User: What chemical problem does a binder face on this Micrococcales glyoxalase/fosfomycin resistance/dioxygenase domain-containing protein?

Advisor: It must cover strands and loops rich in methionines and aromatic rings while satisfying the polar groups among them. All structures and binding changes here come from computer prediction, not from experiment.

User: The target sequence is: MGFKVAPYISFRDNAAAALEFYQSVLGGSLNIMKMGDMPHPGLAEEDHAKVMHGQLDLESGFVLMASDTPSSMEYDGGQRVTVTLFGDDPDELAGLFEKLAEGGNVVEPYAQAPWGDHFGMLTDRFEVFWMLNASSGQQPAA

The starting 75-residue minibinder is: GRPRRSDFELRPFVRRYRDKAGRWRAWVPVVMRDLRTGKLEILGVIDEVIRESSRDIISRAVGLAEAELERRLAQ

Here is the predicted structure of the unmutated complex.
Amino acid sequence: MGFKVAPYISFRDNAAAALEFYQSVLGGSLNIMKMGDMPHPGLAEEDHAKVMHGQLDLESGFVLMASDTPSSMEYDGGQRVTVTLFGDDPDELAGLFEKLAEGGNVVEPYAQAPWGDHFGMLTDRFEVFWMLNASSGQQPAA
Amino acid sequence: GRPRRSDFELRPFVRRYRDKAGRWRAWVPVVMRDLRTGKLEILGVIDEVIRESSRDIISRAVGLAEAELERRLAQ
Repeated sequence: MGFKVAPYISFRDNAAAALEFYQSVLGGSLNIMKMGDMPHPGLAEEDHAKVMHGQLDLESGFVLMASDTPSSMEYDGGQRVTVTLFGDDPDELAGLFEKLAEGGNVVEPYAQAPWGDHFGMLTDRFEVFWMLNASSGQQPAA
Repeated sequence: GRPRRSDFELRPFVRRYRDKAGRWRAWVPVVMRDLRTGKLEILGVIDEVIRESSRDIISRAVGLAEAELERRLAQ
């Protein structure tokens, strides 16, 4: 496959504990960045210890991502997972986006962003959330 | 060697949600990946009300991260 697929999982407030548990089972390199590491307008003090972005990278190339939910945001327990696609071929991902969106809803049209990447979001016909990002011509990391 | 812009990848992540006033908002952290080391860091984040689509919000969040990365590389 010319792209990678990774789950992005939302938690109310225990993403760090979950990721540490997953690492204990699966191994891999764990990165956790907290909301308090980069505060933004509206972030409550109680949210500072929450995970803004967490990522477990396995030797196999599998990636699992997670975030906690700021107190200002309703936690949607019904749809906790977004399937993410990351690739370096924007035309390939454009084709996938079009097919995935058939019968569903385009949330953000797949289009080139000012920094060169292509980005899009959709809910497919089965009500599954997708996010696609194509890097602008970058090679795999050396 | 001296790091260059091409040594880094910026990826936005987007969560759409309804605030307490019932308006749709987008929460957009932007994660930088250092391709030399695999290290990750958040370089920008925006949480704002969506007007027609979250594209403007996503673009501006990435813009914040780009500006921060530029500042570091100029150091």

What happens with binder mutations R11Y + G44P + E66A?

Advisor: Computed binding goes down sharply, and no reliable pose emerges. R11 originally rests against target F86, while G44 and E66 only graze the target. Proline may distort the third strand, but that cause is not isolated.

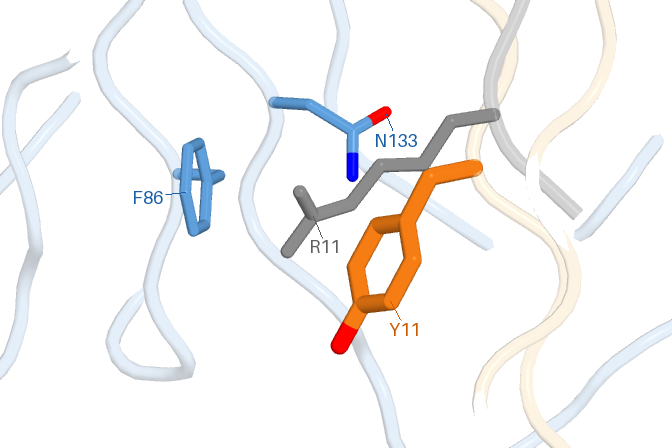
R11Y near target F86 and N133, with the old side chain gray, the new one orange and target residues blue. Here and below, any dashes link polar atoms that lie close in one sampled model; the discussion ignores those that don't recur across predictions.

User: And I42V + S59A?

Advisor: The predicted effect is negative. The shorter valine keeps target M33 and M52 but loses M38, and alanine still meets target P114. Binder P12 also leaves target F119.

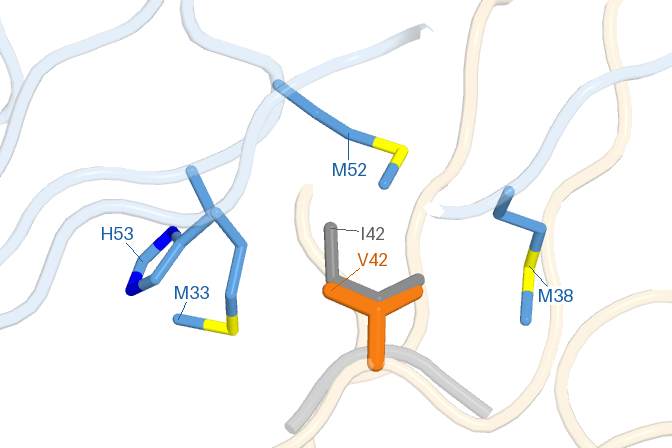
I42V beside target M33, M38 and M52.

User: What about F13G + R16H?

Advisor: This pair is predicted to destabilize the complex severely, leaving its placement uncertain. R16 originally touches target V107, while F13 nestles among target Y8, H53, M65, F86 and M131. Removing that ring probably empties a largely hydrophobic pocket.

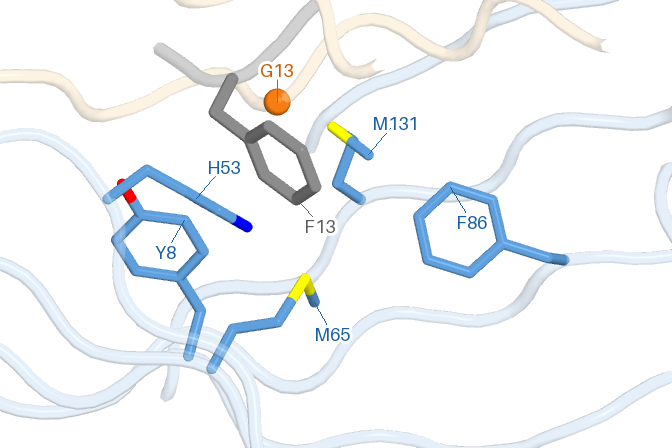
F13G among target Y8, H53, M65, F86 and M131.

User: How does V14I + I58Y fare?

Advisor: It is predicted to bind more weakly. Both larger residues keep their target partners, F119 and M121 for position 14, W115 and F119 for 58. Their bulk may displace neighbors, since binder R15 loses target Y8 and R55 loses its backbone hydrogen bond to target E108.

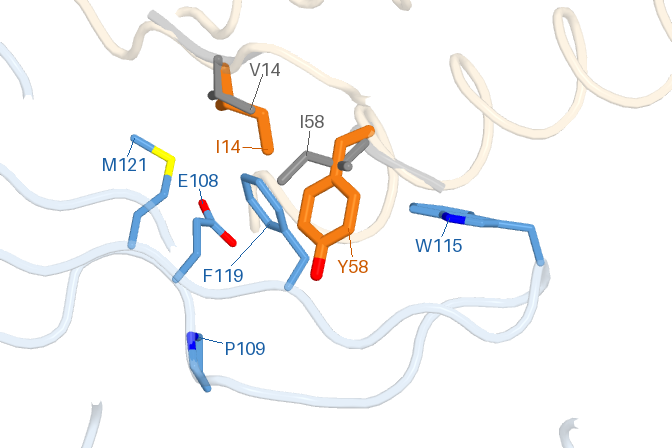
V14I and I58Y near target W115, F119 and M121.

User: What does F8L + E41K + I42L do?

Advisor: Computed binding goes down, with no dependable pose. Of the original three, only I42 makes substantial contact, with target M33, M38 and M52. Leucine branches differently and may suit that strand position less well.

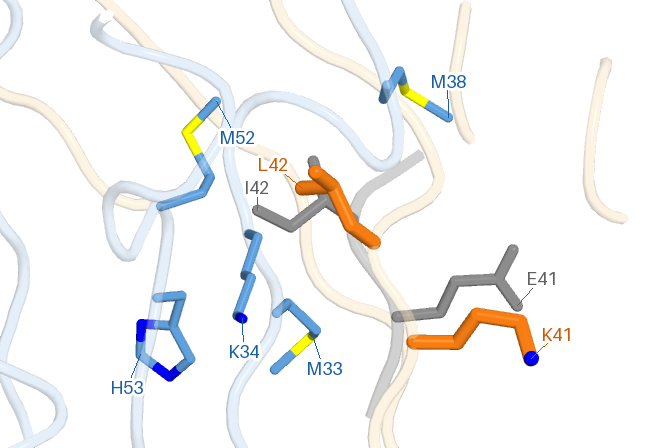
E41K and I42L near target M33, M38 and M52.

User: And E9K + L35Q + E41V?

Advisor: They are predicted to diminish binding. These positions hardly reach the target before or after. However, binder F13 loses target H53 and M65, so the cost may be indirect, despite a new salt bridge from binder R33 to target D57.

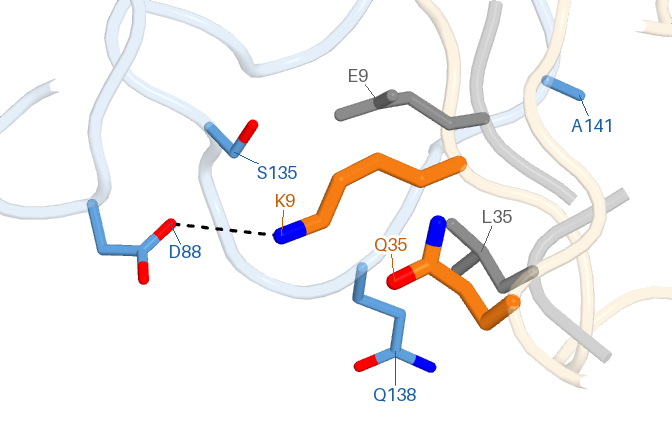
E9K and L35Q near target S135 and Q138.

User: What about L10F + R11P + F13L?

Advisor: The predicted effect is negative, and the binder shifts. F10 finds no lasting partner, P11 only brushes target F86, and L13 keeps target M65 and F86 but loses Y8, H53 and M131. Leucine seems too small to replace the ring.

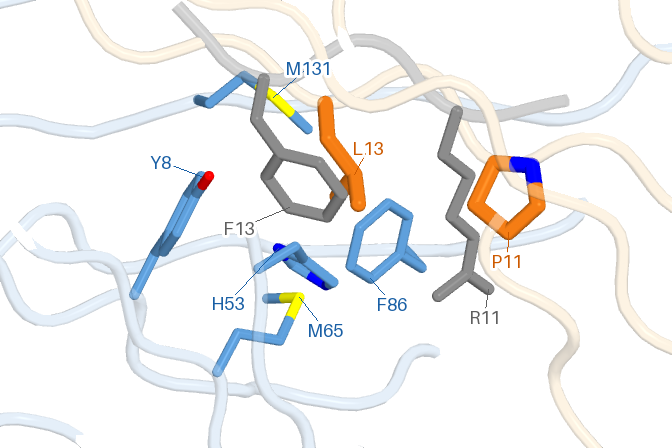
R11P and F13L near target Y8, H53, M65 and F86.

User: How does F8I + V31Y + I58H turn out?

Advisor: Computed binding goes down steeply, and the docking becomes unreliable. F8 has no regular partner, but V31 lies against target H53 and I58 against target W115 and F119. More polar rings may fit poorly in place of these aliphatic groups.

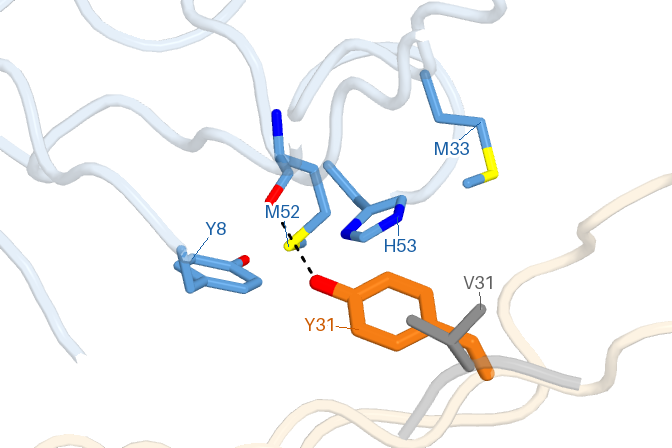
V31Y near target M33, M52 and H53.

User: And R11L + W24R + L40R?

Advisor: These are predicted to destabilize the complex greatly, with no trustworthy pose. R11 gives up its long side chain beside target F86, and W24 has no steady partner. L40 covers target N31, M33 and Q55, where a charge could be costly to bury.

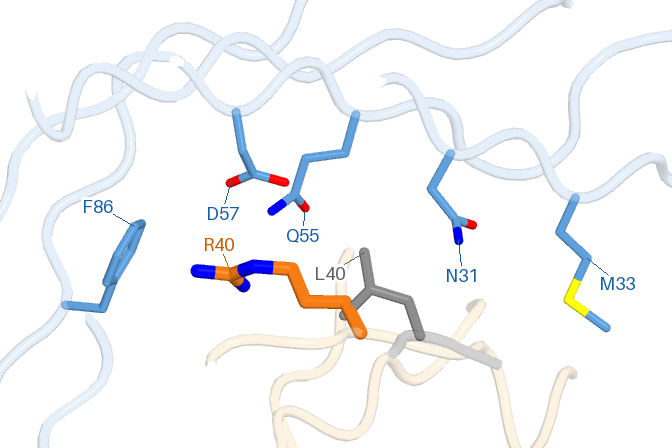
L40R beside target N31, M33 and Q55.

User: What happens with V14P + P29H + I42V?

Advisor: The combination is predicted to boost binding and becomes the working design. P14 retains target F119 and M121, and V42 keeps all three target methionines this time. Where P29 touches only target M52, histidine also reaches target H53 and hydrogen-bonds to it. That bond plausibly helps, though three mutations share the result.

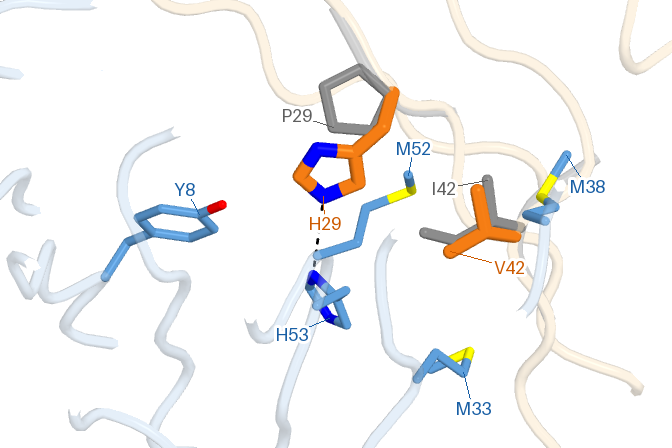
P29H and I42V near target M33, M38, M52 and H53.

User: From there, what about W27F + R55L + E66R?

Advisor: Computed binding goes up, so all three carry forward. F27 loses target M35 but keeps H40, M52, P70 and M73. Position 55 trades its hydrogen bonds and salt bridge to target E108 for leucine contacts with target E108, P114 and W115, while R66 skims the target's tail. Nonpolar burial may outweigh the lost polar bonds.

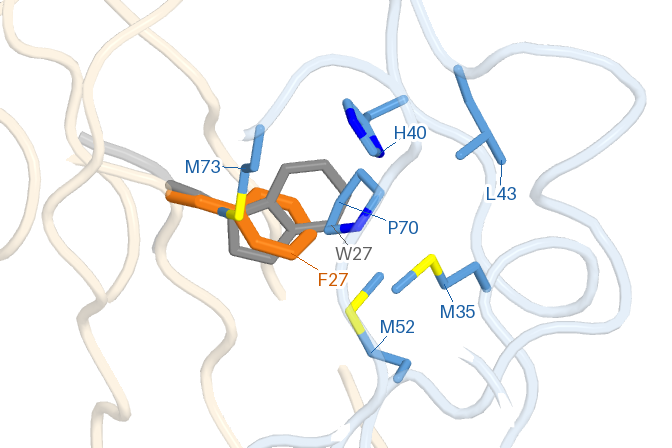
W27F among target M35, H40, M52, P70 and M73.

User: And R11Q + R16L + S54V?

Advisor: That design is predicted to bind more weakly. Q11 keeps target F86, and L16 moves from target V107 to M121 and F129. Valine still touches target E108 but lacks the serine hydroxyl that hydrogen-bonds to it.

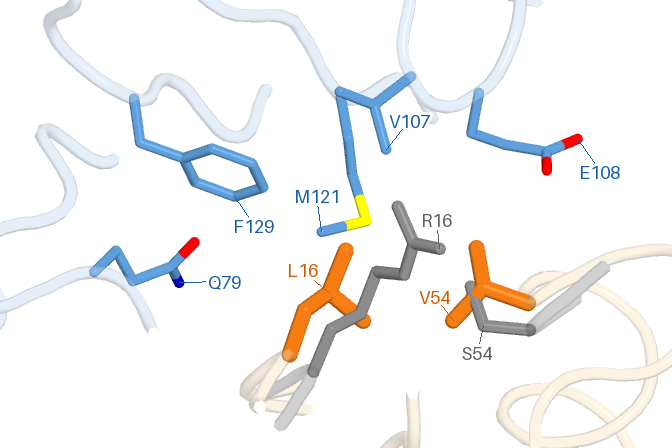
R16L and S54V near target V107, E108, M121 and F129.

User: What about R11Q + R16L + R60A?

Advisor: Computed binding is essentially unchanged, and the working design stays. Q11 touches target F86 and N133, L16 meets target M121, and position 60 remains uninvolved. The two shared mutations look tolerable, which points to S54V as the previous design's likely problem.

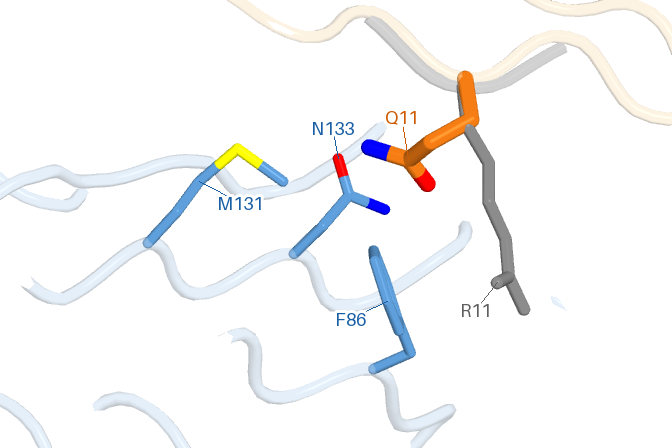
R11Q near target F86, M131 and N133.

User: How does R11N + P12L + L40F do?

Advisor: The predicted effect is strongly negative. N11 keeps target F86, L12 adds target W115 and M131, and F40 adds target I32 and H53. Binder F13 loses target M131, which hints at crowding, but the contacts do not explain so large a drop.

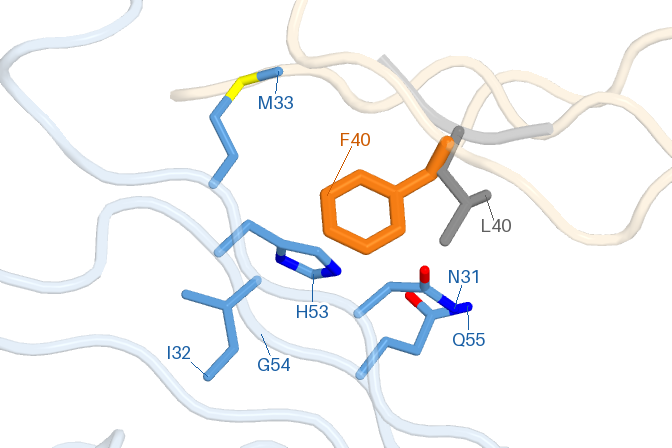
L40F near target N31, I32, M33, H53 and Q55.

User: And F27I + R66V?

Advisor: This pair is predicted to stabilize the complex and joins the working design. I27 keeps only target M52, while V66 settles against target A141. Binder R15 loses its hydrogen bond to target T69, but R18 gains a backbone-to-backbone bond with target E74. The smaller residue at 27 may let those backbones approach.

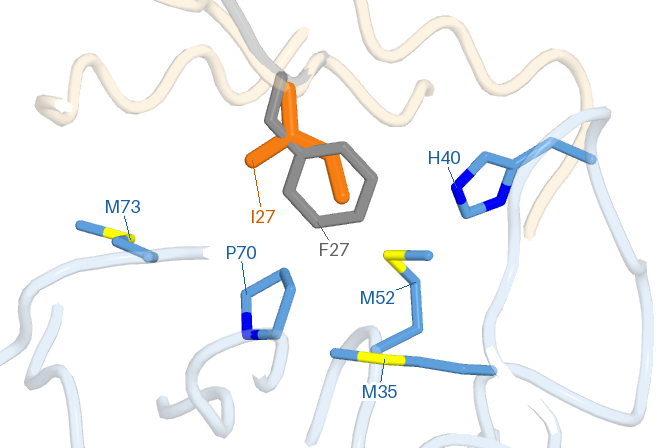
F27I near target M35, H40, M52, P70 and M73.

User: What does I27F + S59A give?

Advisor: It is predicted to diminish binding. The ring adds target M35, P70 and M73, and A59 keeps target P114 and W115. Binder R15 gains hydrogen bonds, yet the R18 bond to target E74 disappears. That fits a preference for isoleucine, although S59A could contribute.

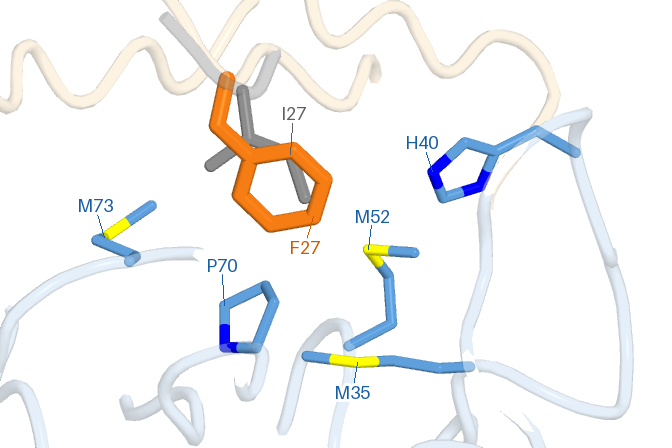
I27F near target M35, M52, P70 and M73.

User: And V31I + G44Y + S53G?

Advisor: Computed binding goes down substantially. I31 adds target M33 to H53, while positions 44 and 53 remain marginal. The R18 bond to target E74 is lost again, but the contacts leave the size of the decline unexplained.

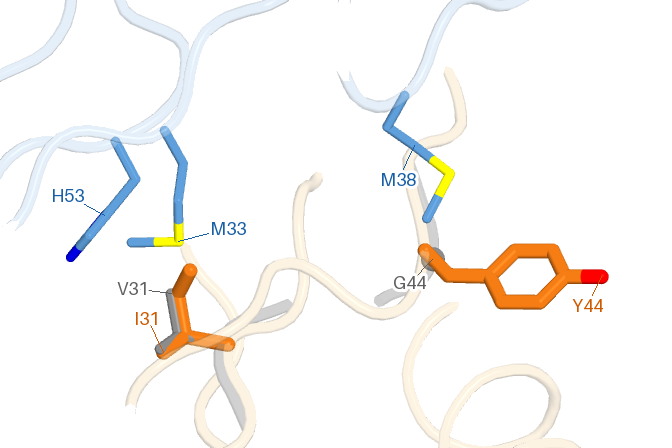
V31I and G44Y near target M33, M38 and H53.

User: Which design comes out best overall?

Advisor: The one carrying V14P + W27I + P29H + I42V + R55L + E66V. It is predicted to bind far more tightly than the start, with a confidently modelled interface.

Its sequence is: GRPRRSDFELRPFPRRYRDKAGRWRAIVHVVMRDLRTGKLEVLGVIDEVIRESSLDIISRAVGLAVAELERRLAQ

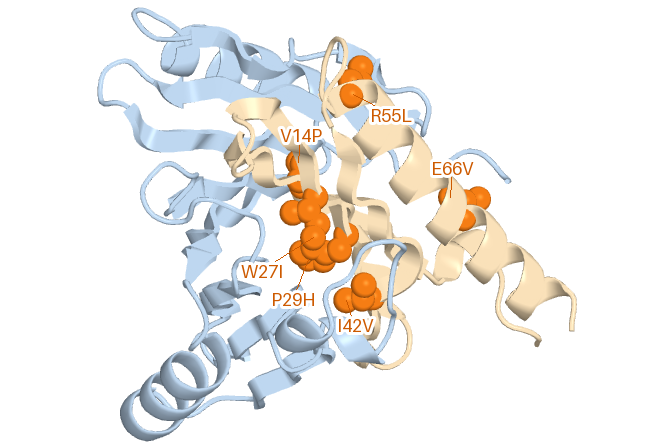
The final complex, with the target pale blue, the binder pale orange and mutated side chains as orange spheres.

User: So what does this target want from a binder?

Advisor: The predictions favor an aromatic ring at binder position 13, among target Y8, H53, M65, F86 and M131, flanked by compact prolines against target F119. They favor modest aliphatic residues at 27, 31, 40 and 42 over the target's M33, M52 and H53 patch, and at 55, 58 and 62 around target W115.

The favored polar links run from binder H29 to target H53, S54 to target E108, R15 to target S67 and D68, and the R18 backbone to target E74.

The predictions argue against shrinking F13, removing the S54 hydroxyl, replacing G44 with proline or tyrosine, and placing rings at 31, 40 or 58 or a charge at 40. Because mutations come in groups, these preferences remain inferences, and extra contacts alone do not ensure tighter predicted binding.